# Nanobody variants against a Flavobacterium phosphoglycerate mutase

Target, Flavobacterium phosphoglycerate mutase (possibly a single domain): MTITSAQDTYTTIYLIRHAEKADTSADTHLSEAGKERAVRWMEYLVANRIQAIYTTPYNRTRETAQPLADALNMKPIEYSPRDMDLAAIIKKHENSAVLIVGHSNTIPGYINRLTGKDEYSDIPEDEFGRLYMVNVENGKVIDIQIEEL

Starting nanobody, numbered sequentially along the chain: QVQLQESGGGLVQAGGSLRLSCAASGSLSNVLFMGWYRQAPGKEREFVAGITSDGIPVYADSVKGRFTISRDNAKNTVYLQMNSLKPEDTAVYYCAVLKDAYPSSRRPITRTEYYWGQGTQVTVSS

Structure prediction before any mutation:
């Protein structure tokens, strides 16, 4: 970690939806395509100095995170979708990065709540490769980037 | 730039074993990950196994328990031990290095670059 001033802090929050599902059952596993996507997430994120991985208590989110969690030798932290508060995450993880794996109808809402703006709608149900990057400096959101994997 | 030289491919009967090697040379600072991918005819290139700069192995589900990746840091070489080979493992195997394209001590890494070897053919007959 390098600080450009004595008091500067910088946090990046990565947010993704779970990868492709095997079926429509309540706690489905990832499909083969979803397992391949989970590896691609690991490849993209492994070098980003992620200090914590958060998943909901579902197979699809846990499995999406698992290749990265293995590569970083860490255990994901479970969260309830109703309890996620990105402002609290920012305070807990100053000068670091975290990954949040969630759902098409939760991830955009977490960001909107953080910014106080209604900017992001639900992720389309057929979209599994979207990465939201929320960059925070000194407690203030300075940038939000969206990438497609 | 990074140069990768694979070796160890060949023809083997089902149930047999092969050991692939990949020697890396060139600019090796900021290497994040080294690994193996494969491409069978008519299919997309897929991840097989990799090893992080910390020495932590990662495997595709299809090869867990049969393949073992290891690294010799002094030689900048990775090895893939392939046991209990199946006809479905037939492919061109590519060594890959993933590097941080824009290293910065201030921000997390946001760009990576892949470097690829020329590939080595593995053929598993039934």
């Amino acid at each position: 970690m390098t600080i450009t001033s004595a008091q500067d802090t910088y946090t990046t929050i990565y947010l993704i939806r779970h990868a492709e599902k095997a079926d429509t059952s309540a706690d489905t596993h990832l499909s083969e395509a979803g397992k391949e996507r989970a590896v691609r997430w690991m490849e993209y994120l492994v070098a980003n100095r992620i200090q914590a991985i958060y998943t909901t208590p579902y197979n699809r989110t846990r499995e999406t995170a698992q290749p990265l969690a293995d590569a970083l030798n860490m255990k994901p932290i479970e969260y309830s979708p109703r309890d996620m508060d990105l402002a609290a995450i920012i305070k807990k993880h100053e000068n670091s990065a975290v990954l949040i794996v969630g759902h098409s109808n939760t991830i955009p809402g977490y960001i909107n709540r953080l910014t106080g703006k209604d900017e992001y709608s639900d992720i389309p149900e057929d979209e599994f490769g979207r990465l939201y990057m929320v960059n925070v400096e000194n407690g203030k959101v300075i940038d939000i980037q969206i990438e497609e994997l | 730039q990074v140069q990768l030289q694979e070796s160890g491919g060949g023809l083997v009967q089902a149930g047999g074993s092969l050991r692939l090697s990949c020697a890396a040379s060139g600019s090796l600072s900021n290497v994040l990950f080294m690994g193996w991918y494969r491409q069978a005819p008519g299919k997309e290139r897929e991840f097989v196994a990799g090893i992080t700069s910390d020495g932590i192995p990662v495997y595709a589900d299809s090869v867990k328990g049969r393949f073992t990746i290891s690294r010799d840091n002094a030689k900048n070489t990775v090895y893939l031990q392939m046991n209990s080979l199946k006809p479905e493992d037939t492919a061109v195997y590519y060594c890959a290095v993933l590097k941080d394209a824009y290293p910065s001590s201030r921000r997390p890494i946001t760009r990576t670059e892949y470097y690829w070897g020329q590939g080595t053919q593995v053929t598993v007959s039934s």

All structures and binding outcomes here were predicted by computation, and none was measured.

## 1. V58->M

The V58->M variant, in the nanobody's CDR2, ranked lower than the starting sequence, which remained the parent. Neither could be placed reliably on the target, so no contacts explained the cost of the longer side chain.

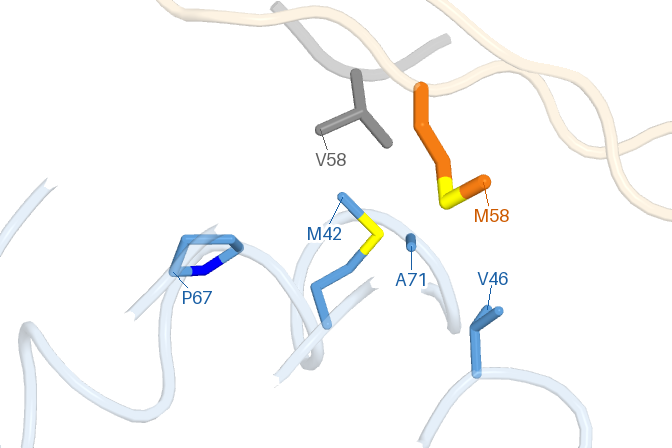
V58->M near target M42, V46, P67 and A71, with the old side chain gray, the new one orange and target residues blue. Dashes in these pictures mark polar contacts in a single prediction; the text counts only contacts that most of the models share.

## 2. T52->L

T52->L, also in CDR2, was predicted to be damaging and was dropped. It replaced a small polar residue with a larger hydrophobic one, but the binding mode stayed uncertain and offered no structural explanation.

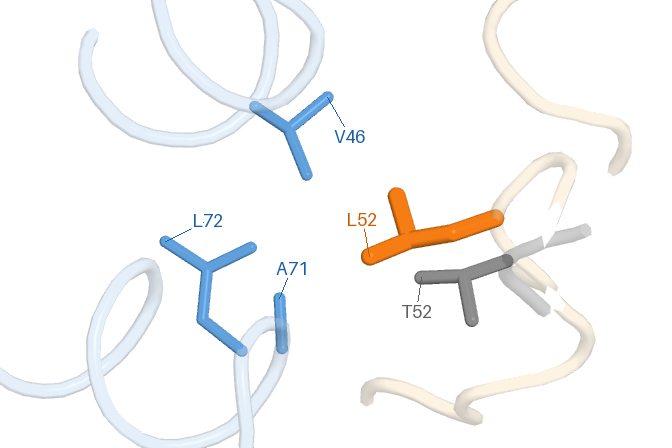
T52->L with target V46, A71 and L72.

## 3. F33->I

With F33->I in CDR1, the nanobody ranked far higher, and this variant became the parent sequence. A well-defined complex emerged, with I33 resting against M42 and V46 on a target helix. The smaller, branched side chain probably fitted this hydrophobic patch where the aromatic ring could not.

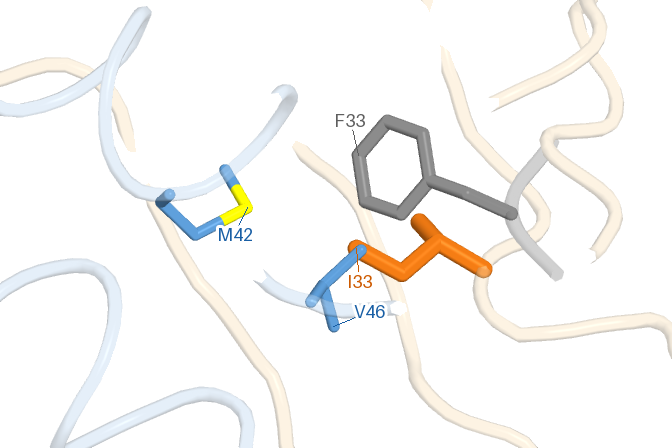
F33->I beside target M42 and V46.

## 4. R106->H

The CDR3 mutation R106->H was predicted to be tolerated, with no gain, and was not kept. Arginine had leaned on and hydrogen-bonded to target Y10, whereas histidine found no lasting partner. The backbone bond from binder P108 to target Y14 also disappeared, suggesting that these contacts contributed little.

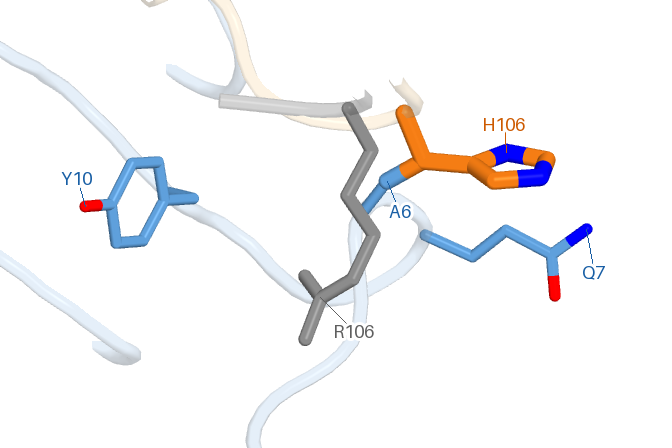
R106->H with target A6, Q7 and Y10.

## 5. Y114->Q

Y114->Q in CDR3 gave a variant predicted to bind much more weakly, so tyrosine stayed. Its hydrogen bond to target E43 was lost, as was the packing of binder R106 against target Y10. Glutamine can also donate hydrogen bonds, but it may have lacked the reach and rigidity to meet that carboxylate.

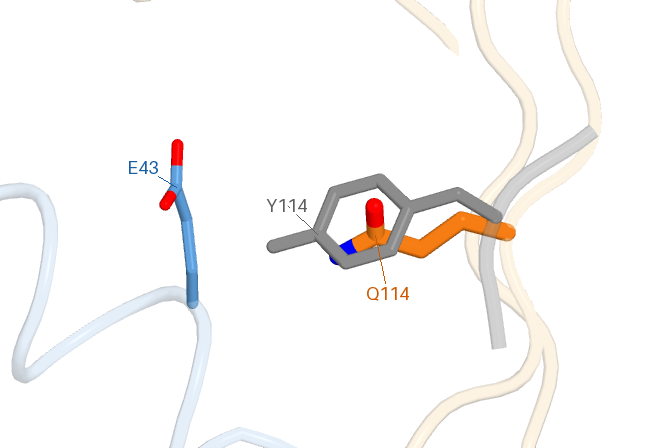
Y114->Q and target E43.

## 6. Y102->R

Y102->R in CDR3 left the ranking about level and was not adopted. Tyrosine had only grazed target R49. Arginine lay against target A47 and hydrogen-bonded to its backbone, but brought a positive charge close to R49. Binder D100 lost its contact with A47 and its salt bridge to R49, and binder P103 lost its backbone bond to R49. Gains and losses plausibly cancelled.

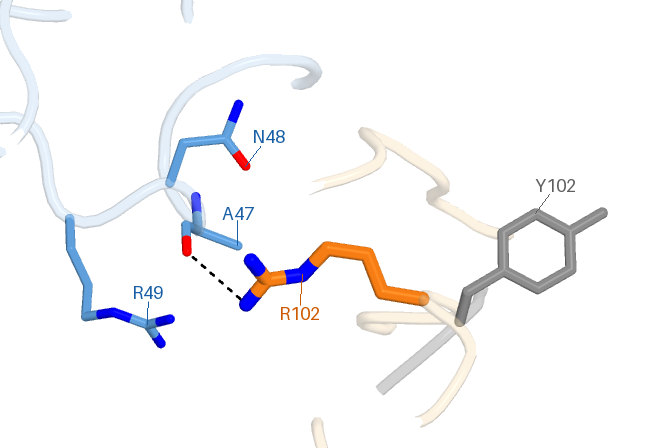
Y102->R near target A47, N48 and R49, with the old binder superimposed on the new pose.

## 7. V58->T

The CDR2 variant V58->T ranked far below the parent sequence and was discarded. Valine had sat against the target's helical residues D70 and A71, and with threonine no reliable complex was predicted. Because the two side chains are nearly the same shape, the likely cause was a hydroxyl replacing a methyl in a spot that favored nonpolar atoms.

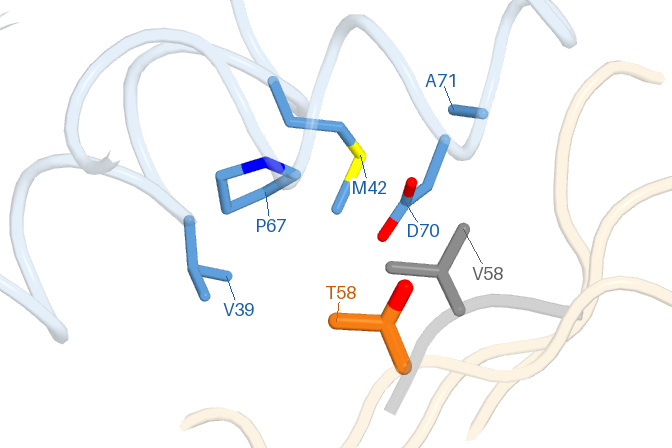
V58->T among target V39, M42, P67, D70 and A71.

## 8. P108->G

P108->G in CDR3 was predicted to be advantageous and joined the parent sequence. Proline had contacted target A97 and made a backbone hydrogen bond to target Y14, while glycine only brushed target Y14 and N48. Binder Y114 gained packing against target E43, although binder I33 and T110 stopped packing against target V46 and N48, respectively. A more flexible loop may have settled better, but the contacts alone did not explain the gain.

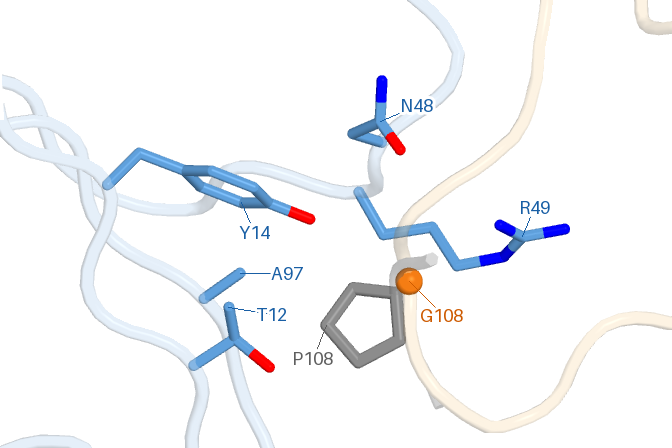
P108->G with target T12, Y14, N48, R49 and A97.

## 9. T112->Y

T112->Y, further along CDR3, was predicted to be severely damaging and was rejected. Threonine had hydrogen-bonded to the backbone of target E43, and the variant had no dependable placement. So close an approach to the helix probably left no room for a ring.

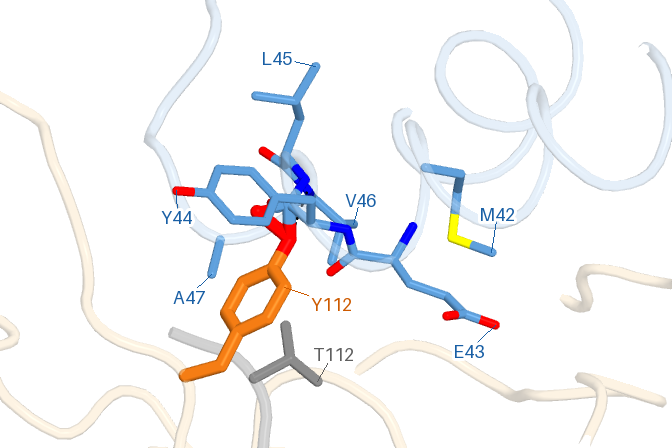
T112->Y beside target residues M42 through A47.

## 10. V58->N

After V58->N in CDR2, the nanobody ranked far lower, and valine was retained. The complex became uncertain, leaving no clear counterpart to valine's contacts with target D70 and A71. As with threonine, a small polar side chain appeared to be a poor substitute.

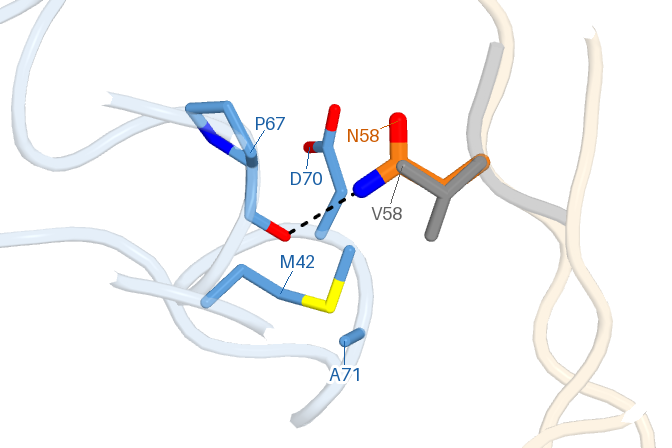
V58->N with target M42, P67, D70 and A71.

## 11. Y102->G

The CDR3 variant Y102->G was predicted to bind more tightly and became the parent sequence. Tyrosine's marginal contact with target R49 vanished, and glycine made no steady contact of its own. Elsewhere, binder V58 reached target M42, while binder R107 gained a backbone hydrogen bond to target N135 and packing against target I142.

In exchange, binder D100 and R106 no longer rested on target A47 and Y10, respectively, and binder P103 lost its backbone bond to R49. The benefit seemed indirect, perhaps because glycine let the loop rearrange against the target's strands.

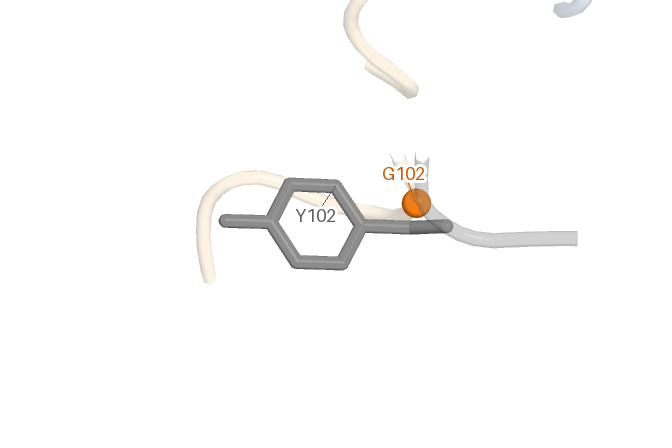
Y102->G, with no target residue near enough to be drawn.

## 12. S105->N

S105->N in CDR3 made no appreciable difference to the ranking and was not carried forward. Both small polar residues merely skimmed target Q145, as expected for a position at the edge of the interface.

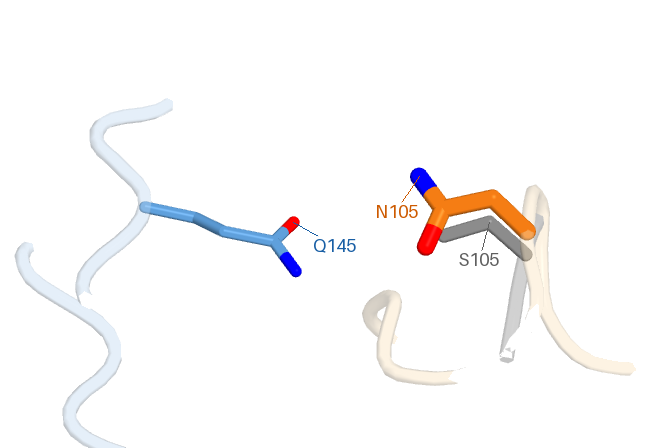
S105->N and target Q145.

## 13. T112->D

With T112->D in CDR3, predicted binding was far weaker, so the parent sequence stood. The complex, which had included threonine's bond to the backbone of target E43, could no longer be modelled with confidence. Aspartate lacks a hydroxyl donor and may have been repelled by the glutamate. Together with the tyrosine result, this suggested a need for a small, neutral hydrogen-bonding residue.

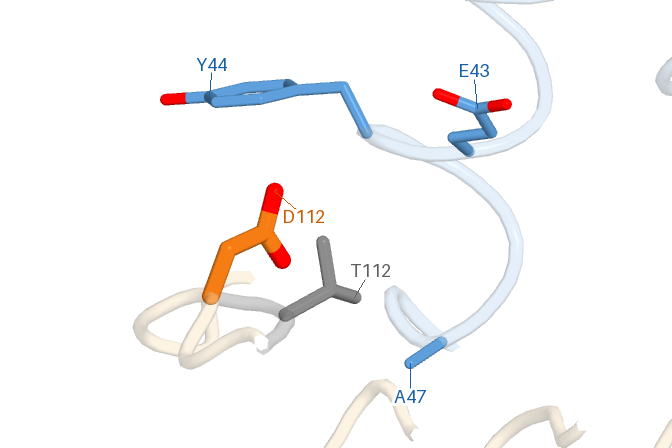
T112->D with target E43, Y44 and A47.

## 14. R107->N

The CDR3 variant R107->N ranked alongside the parent sequence and did not replace it. Asparagine gave up the packing against target I142 and added a hydrogen bond to target Y10. The backbone bonds from position 107 to target N135 and Q145 survived, so the main chain probably mattered more than the side chain.

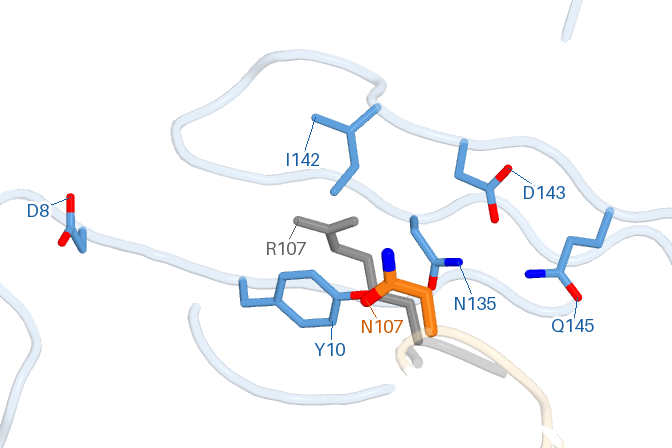
R107->N among target D8, Y10, N135, I142, D143 and Q145.

## 15. R106->V

R106->V in CDR3 was predicted to be neutral and was left out. Arginine and valine each made only glancing contact with target Q145. As the histidine variant had suggested, a long, positively charged side chain seemed unnecessary here.

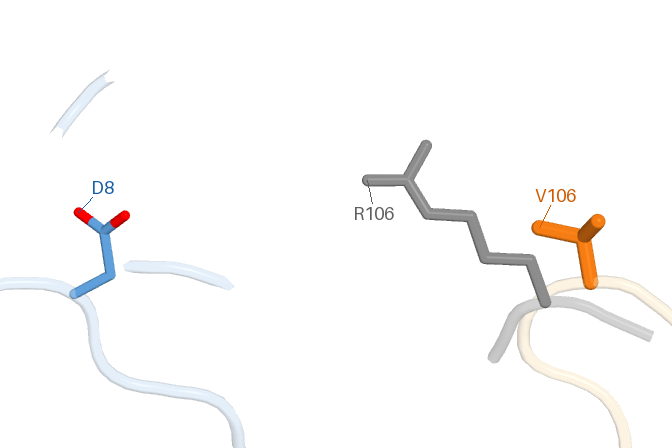
R106->V and target D8.

## 16. V58->Q

V58->Q in CDR2 ranked lower and was set aside. Glutamine stayed against target D70 and hydrogen-bonded to the backbone of target P67, but lost valine's contacts with target M42 and A71. Binder L32 and F47 also came away from target V46 and M42, respectively. The new bond apparently could not repay the lost hydrophobic packing.

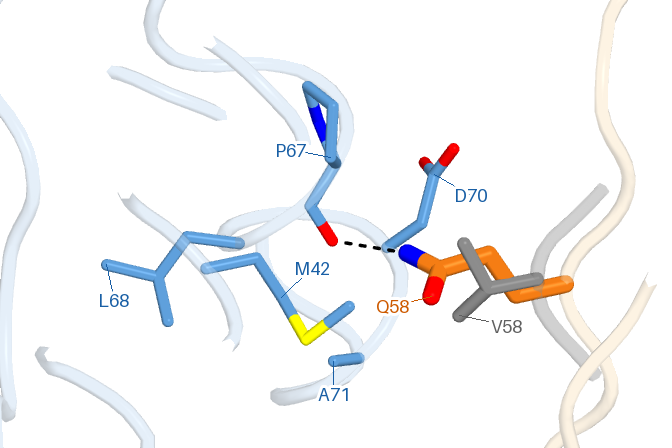
V58->Q with target M42, P67, L68, D70 and A71.

## 17. T52->E

The T52->E variant in CDR2 was predicted to bind more weakly and was not kept. Threonine had nestled against target A71, which glutamate hardly reached. New packing of binder I33, I56 and V58 against target V46, D70 and P67, respectively, did not compensate. Since leucine had also ranked lower, the position may have favored a short side chain.

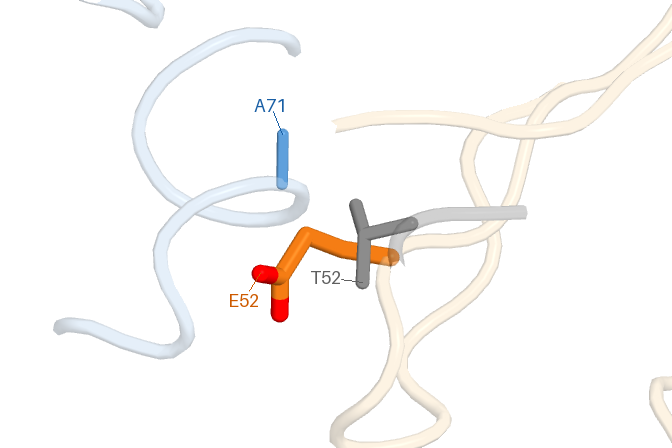
T52->E beside target A71.

## 18. V58->F

V58->F in CDR2 was predicted to be damaging, leaving the parent sequence unchanged. Like valine, phenylalanine met target M42, D70 and A71. Binder R106 gained a backbone bond to target Y10, and binder I109 reached target M133. However, binder L32 and F47 again lost their contacts with target V46 and M42, suggesting that extra bulk disturbed the neighboring packing.

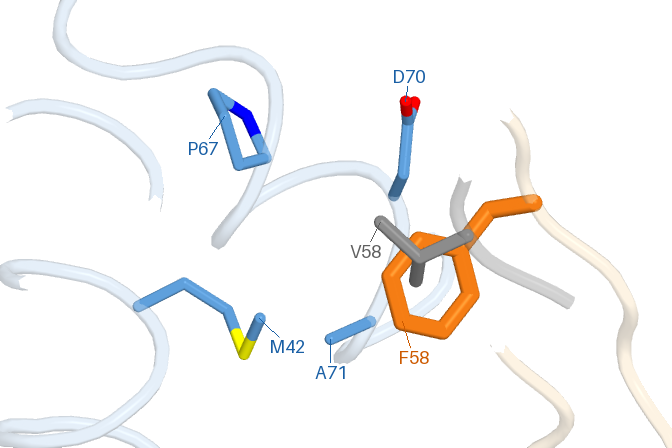
V58->F with target M42, P67, D70 and A71.

## The best design and what the predictions favored

The best design carried F33->I/Y102->G/P108->G, ranked far higher than the start and had a confidently predicted interface.

Final sequence: QVQLQESGGGLVQAGGSLRLSCAASGSLSNVLIMGWYRQAPGKEREFVAGITSDGIPVYADSVKGRFTISRDNAKNTVYLQMNSLKPEDTAVYYCAVLKDAGPSSRRGITRTEYYWGQGTQVTVSS

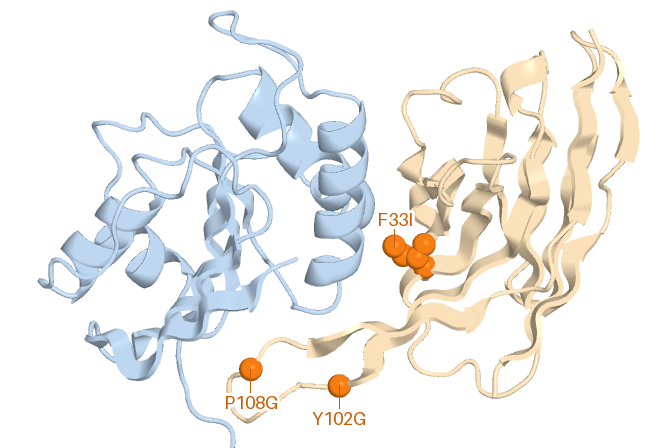
The whole final complex, with the target pale blue, the binder pale orange and the side chains that differ from the start as orange spheres.

The modelled interface centered on the target's helical surface from V39 to V46 and at D70 and A71, covered by binder L32, I33, F47, T52 and V58. The predictions favored compact side chains there: isoleucine over phenylalanine at 33, threonine over longer residues at 52, and nonpolar valine over every polar or larger replacement tried at 58.

Target E43 appeared to be the polar anchor, with hydrogen bonds from binder Y37 and Y114 and another between its backbone and binder T112. The predictions strongly favored keeping the small hydroxyl residue at 112 and the long-reaching tyrosine at 114. Y37 went untested, as did binder D61's salt bridge to target K35 and binder I109's packing against target Y14, Y44 and N48.

Within CDR3, glycine was favored at 102 and 108, possibly for flexibility, while 105 to 107 tolerated the substitutions tried. Above all, the predictions favored avoiding an aromatic ring at binder position 33, small polar residues at 58, bulk or negative charge at 112, and loss of the tyrosine at 114.